# Shaping a minibinder against a DUF4142 domain

The starting design is a 79-residue minibinder that lays its first and third helices against a largely helical target, a DUF4142 domain-containing protein from an Acidobacteriota bacterium.

Target sequence: MARGWESKAIESQQDEASRERQPVDRRTDAQLARDAKRYELLLARGRIAADLEHAKHPAHRETLTRALSALDAHLHDLDTEL

Starting binder: SKIDKALETLKLFIYVTASAFGIEDDSEFVEEIEKAVEKVIEENPDLDDDALVEKIYEVNLKNFDEIEEKIKKEAKDNQ

A model of the two together, with the target as the first chain:
Amino acid sequence: MARGWESKAIESQQDEASRERQPVDRRTDAQLARDAKRYELLLARGRIAADLEHAKHPAHRETLTRALSALDAHLHDLDTEL
Amino acid sequence: SKIDKALETLKLFIYVTASAFGIEDDSEFVEEIEKAVEKVIEENPDLDDDALVEKIYEVNLKNFDEIEEKIKKEAKDNQ
């Protein structure tokens, strides 16, 4: 008699604590990786765009312009992978 | 330094291009750019940093066309 109710009460407390203390990230691992990649590319884009504002040499400007084009294409592909 | 910044820009360019084609390991292509930059420095000991940076970008635009084709080929071969 006494054993059953003690064991049941303990299990009930464990179940509640487990549910309440486990915040759930709503994104899957694949979504997190994509969002991290997107953020990384946006940071890189900002650096390249800033450098382009000050670059004067034609080959330097062309390199940055091609990098921006590749970045924007990749960002577009990430956004369409839903 | 200006030369270090130029090299980092070229490496970023390689990374972005390889990543766009689904290549996770860009080390082969980065090594090609590093060797090309070293060669420009070695061949032009009398250039100041500004002129050297200009030369680095000029040489590596040509090299990049070849490297981009290698990246595209590797991406195809991995399909």

On binder helix 1, L12, F13 and V16 cover a mostly nonpolar target surface including I48, A67 and L71, while Y15 and S19 hydrogen-bond to target K37. Helix 3 rests on the target stretch from H57 to R66. All structures and binding effects here are inferred by computation, and none is observed experimentally. Each step modifies the best design so far, called the reference.

## The nonpolar middle and its flanks

What happens with L12F/Y57F? The pair is predicted to diminish binding. Binder L12 packs against target A44 and I48, whereas phenylalanine finds no stable contact there. On helix 3, F57 still lies against target A59, H60 and T63, but lacks the hydroxyl that bonded to H60. Either loss could be responsible.

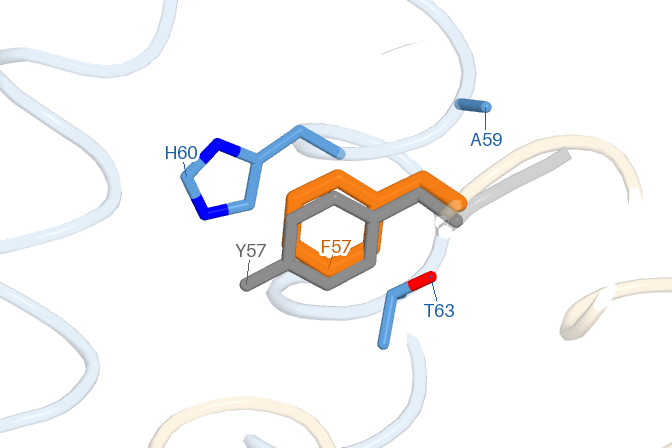
Y57F beside target A59, H60 and T63, with the old side chain gray, the new one orange and target residues blue. Here and below, any dashes link polar atoms that lie close in one sampled model; the text goes by what most predictions agree on, which may be fewer bonds.

How does K5R/L12I fare? It outperforms in silico and becomes the reference. Binder K5 has no steady partner, but arginine forms a salt bridge with target D51 and packs against R47, despite their shared positive charge. I12 keeps target I48 and lets go of A44. The new salt bridge is a plausible source of the gain, though neither replacement is tested alone.

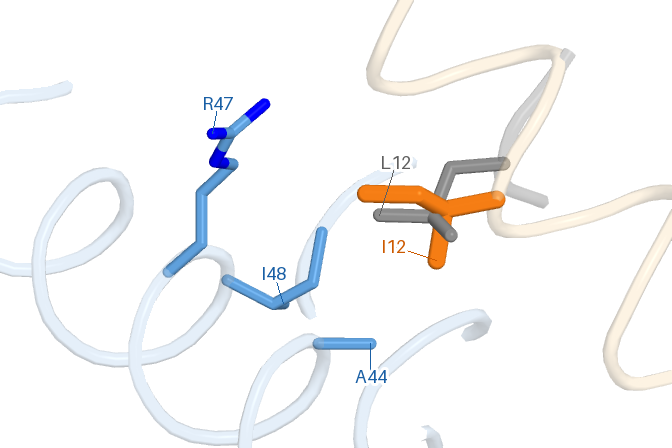
L12I with target A44, R47 and I48.

What does V16Y do? It is predicted to diminish binding sharply. Binder V16 nestles against target A70, L71 and H74, and with tyrosine there the complex cannot be modelled reliably. The ring may be too large for this spot.

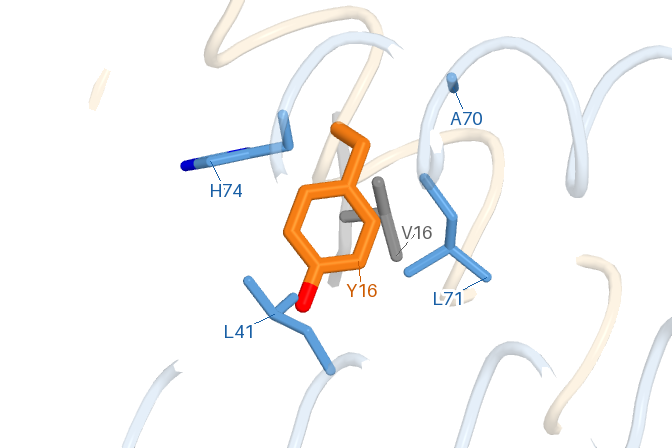
V16Y among target L41, A70, L71 and H74.

And E8T/Y15D? This design underperforms in silico. Binder E8 gives up a salt bridge with target R47, and Y15 its hydrogen bonds to target K37 and E40. Neither new residue finds a lasting partner, perhaps because both are too short. Binder S19 also loses its bond to target H74.

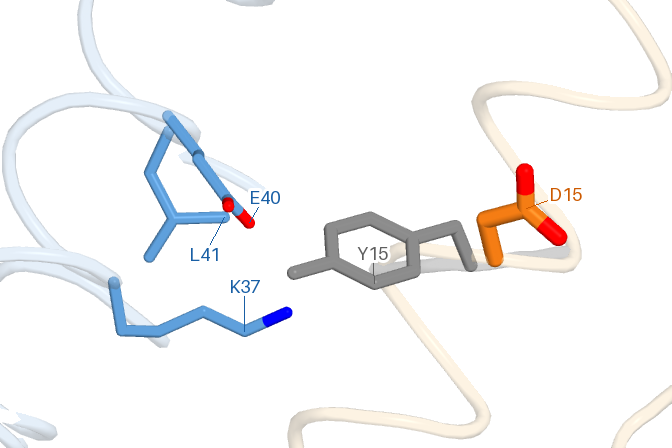
Y15D near target K37, E40 and L41.

## The two ends of the helix 1 contact

Where does A20N/E54L lead? The pair is predicted to diminish binding. Binder N20 adds a hydrogen bond to target H74, which alanine only leans on. Leucine at 54 stays against target H57 but cannot make glutamate's hydrogen bond. With one bond traded for another, the contacts leave the decline unexplained.

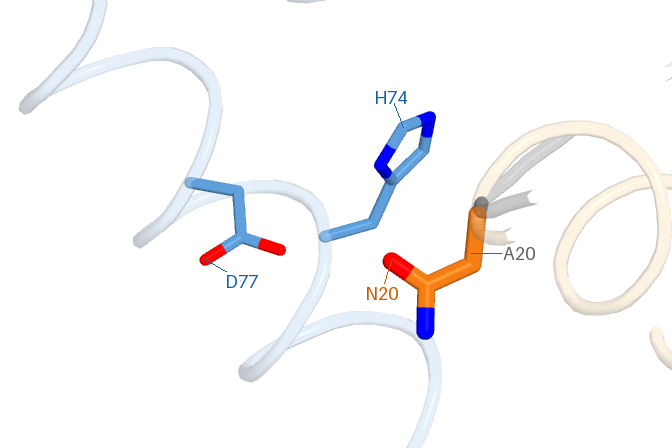
A20N beside target H74 and D77.

What about R5Y/A20H? It is predicted to boost binding, and both replacements are kept. Binder Y5 packs against and hydrogen-bonds with target R47 and D51, without arginine's charge clash with R47. H20 extends alanine's contact with target H74 to A73 and D77, hydrogen-bonding to the latter. Binder T9 and I12 now engage target R47 too. Polar rings seem to suit both ends, although their shares cannot be separated.

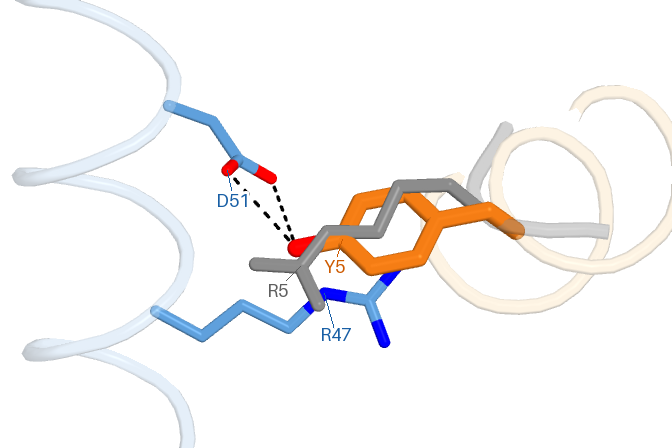
R5Y with target R47 and D51.

How does the target respond to Y5D/V16E? The design underperforms by a wide margin in silico. Binder D5 loses tyrosine's contacts and sets a negative charge near target D51. E16 hydrogen-bonds to target H74 but holds a carboxylate against nonpolar A70 and L71, where shedding water is probably costly. Binder Y15 also parts from target E40.

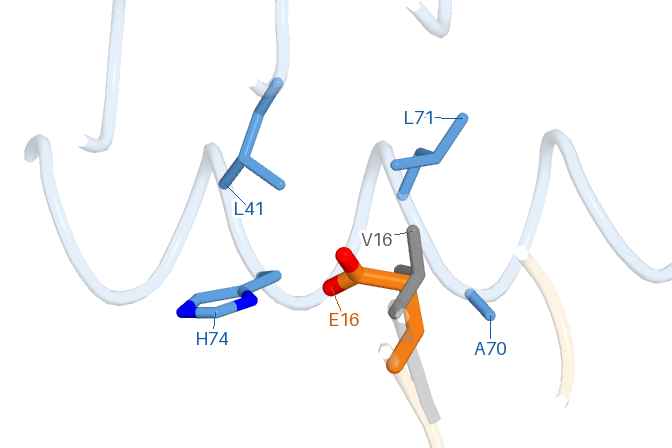
V16E among target L41, A70, L71 and H74.

## Around target T63 and along helix 1

What follows from F64L on helix 3? It outperforms in silico and is carried forward. Binder F64 packs against target T63, whereas leucine only grazes T63 and R66. Meanwhile, binder V16 gains contact with target L41. The smaller side chain may let the helices settle better, since its own contacts do not explain the gain.

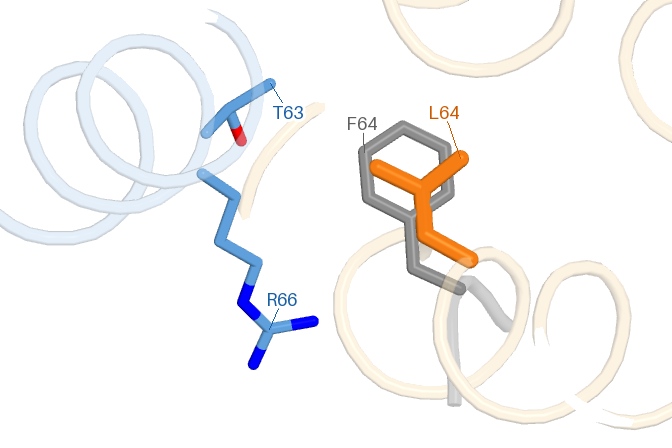
F64L near target T63 and R66.

How does Y5H/H20K compare? Predicted binding is greatly diminished. Binder H5 still hydrogen-bonds to target R47 and D51, but loses tyrosine's packing. K20 retains target H74 and abandons A73 and D77, and binder V16 slips off target L41. This suggests that hydrogen bonds alone do not replace the surface the original rings cover.

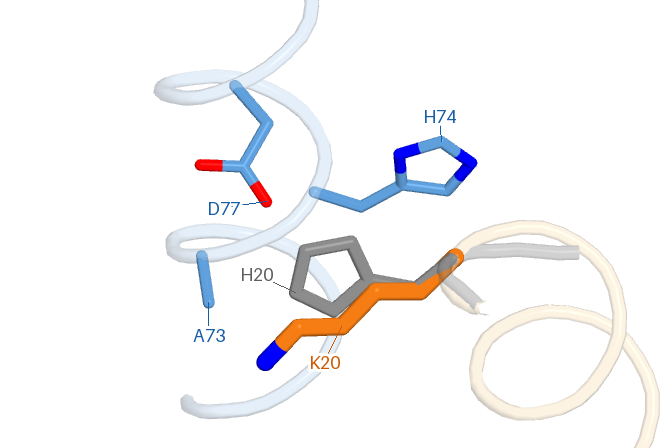
H20K with target A73, H74 and D77.

What does L10Y bring? Predicted binding is essentially unchanged, so the reference stands. Binder L10 only brushes target T63, while tyrosine packs against it. Target R47 gains a salt bridge with binder E8 but loses its hydrogen bonds to Y5 and T9, so the effects may cancel.

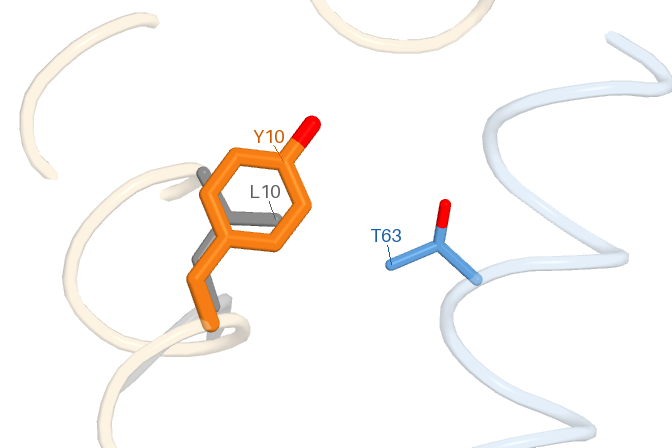
L10Y beside target T63.

And T9L/E54Y? It performs on a par with the reference in silico and is not kept. Binder L9 exchanges threonine's hydrogen bond to target R47 for packing against target T63 and L64. Binder Y5 shifts from target R47 to H60, and Y54 rests on target H57 as glutamate does. The contacts look rearranged with little net gain.

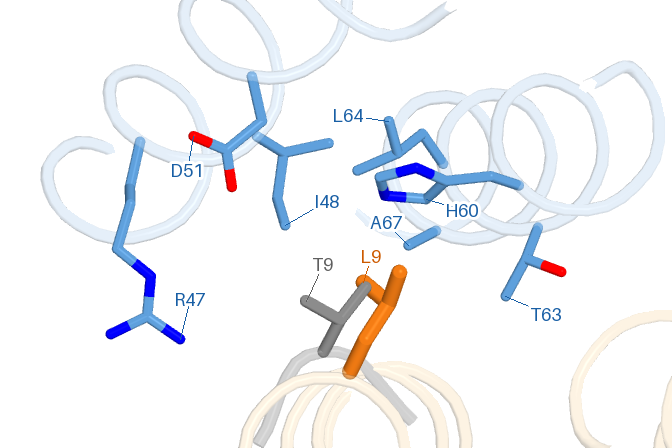
T9L amid target R47, D51, H60, T63 and L64.

## The central contacts and the target H57 loop

What comes of F13Q/L61D? A steep drop in binding is predicted. Binder Q13 keeps target R66 and A67, bonding to the A67 backbone, but loses phenylalanine's contact with A70. D61 gives up leucine's packing on target A59 and E62, gaining a salt bridge with R66 while approaching the like charge of E62. The new polar links apparently cannot repay the lost hydrophobic contact.

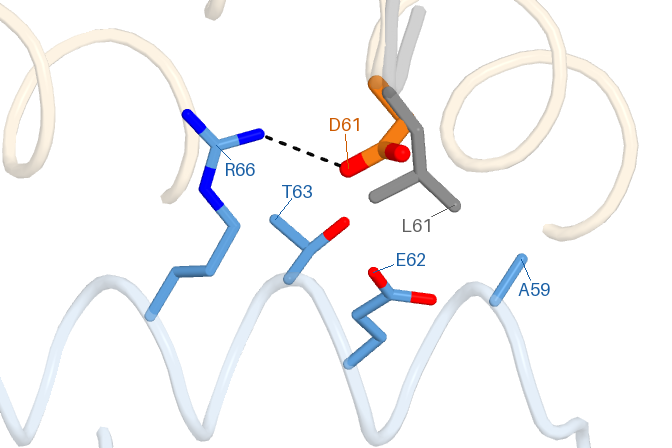
L61D with target A59, E62, T63 and R66.

What does V16Y do in the present reference? It underperforms badly in silico. Like valine, tyrosine contacts target L41, A70 and L71, but it trades H74 for A44. Further along the helix, binder Y5 loses its hold on target R47. The bulkier ring probably displaces helix 1.

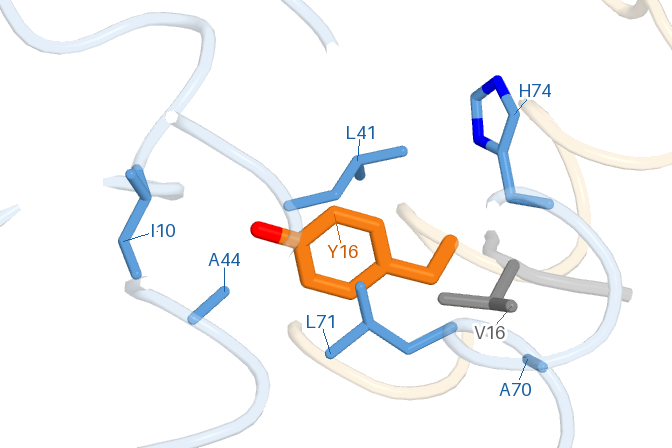
V16Y among target L41, A44, A70, L71 and H74.

What is the effect of E54P? Binding is predicted to stay about level, and glutamate remains. Proline lies against target H57 as the glutamate does, which suggests that this contact needs no charge.

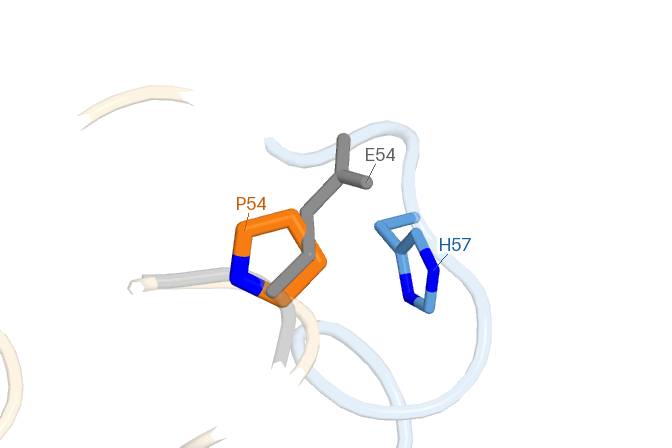
E54P beside target H57.

How about L61Y? It is predicted to diminish binding severely. Tyrosine hydrogen-bonds to target E62 and packs against E62 and R66, but leaves A59, which leucine covers. Binder V16 also loses target L41. Since aspartate likewise left A59, leucine's fit against that small nonpolar residue may matter more than added polar bonds.

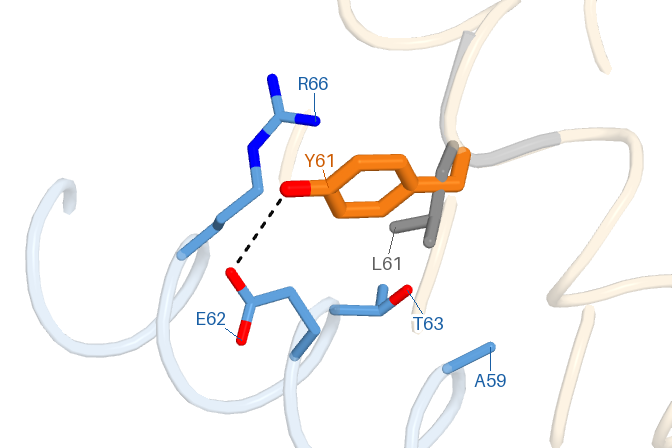
L61Y with target A59, E62, T63 and R66.

What happens with S19D/H20G? The pair underperforms heavily in silico. Binder D19 turns serine's hydrogen bond with target K37 into a salt bridge and keeps the bond to H74. G20, however, has no side chain to reach target A73 and D77, scarcely meets H74, and may loosen the helix. Binder Y5 and I12 also lose links to target R47. Losing histidine is the likelier cause, though it is not isolated.

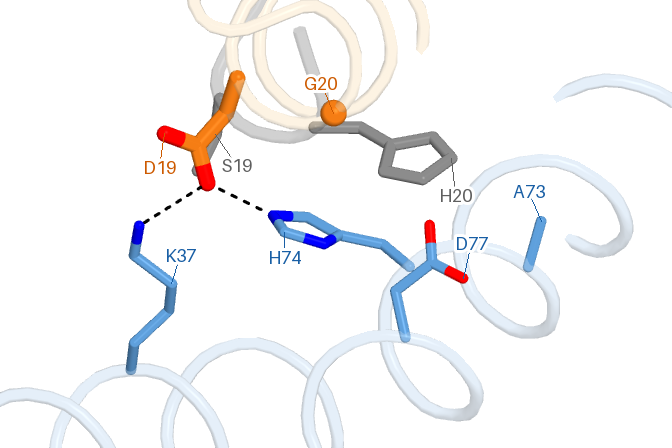
S19D and H20G with target K37, A73, H74 and D77.

And E54Q/E58D? Predicted binding hardly moves, and the reference is retained. Binder Q54 keeps the contact with target H57. The shorter D58 still hydrogen-bonds to H57 but no longer packs against it or A59, so that packing appears to contribute little.

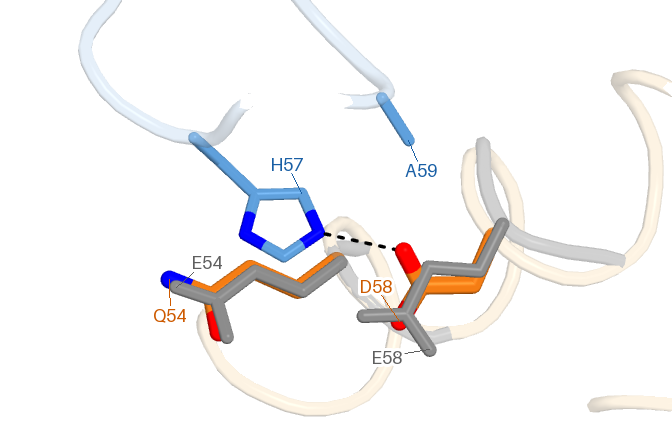
E54Q and E58D near target H57 and A59.

## What this target wants

The best design carries K5Y/L12I/A20H/F64L. It far outperforms the start in silico, and its interface is modelled with confidence.

Its sequence: SKIDYALETLKIFIYVTASHFGIEDDSEFVEEIEKAVEKVIEENPDLDDDALVEKIYEVNLKNLDEIEEKIKKEAKDNQ

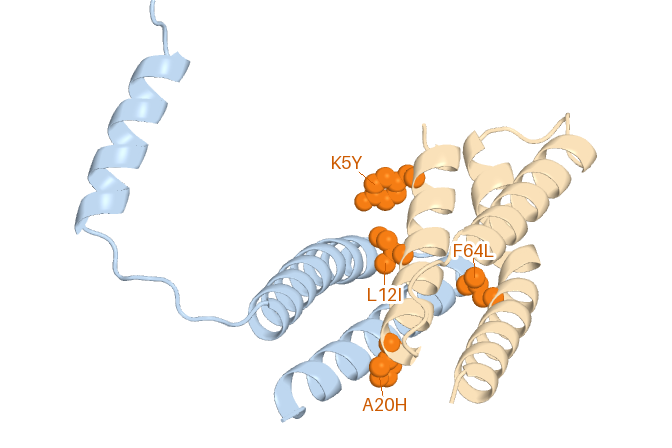
The whole final complex, with the target pale blue, the binder pale orange and side chains that differ from the start as orange spheres.

The predictions favor a hydrophobic middle on binder helix 1: I12 against target R47 and I48, F13 across R66, A67 and A70, and a compact V16 among L41, A70, L71 and H74. At the ends, they favor rings that both pack and hydrogen-bond, with binder Y5 at target R47 and D51, and binder H20 at target H74 and D77. Binder Y15 and S19 supply hydrogen bonds around target K37.

On helix 3, they favor binder Y57 bonded to target H60, L61 against target A59, and leucine over phenylalanine at 64. Binder D65 pairs with target R66, though it is never varied. Positions 9, 10, 54 and 58 appear more tolerant.

The clearest things to avoid, by these predictions, are tyrosines at binder 16 and 61. Paired replacements also argue against burying a charge at 16, placing acids beside target D51 or E62, and stripping the rings from binder 5, 13, 15 or 20.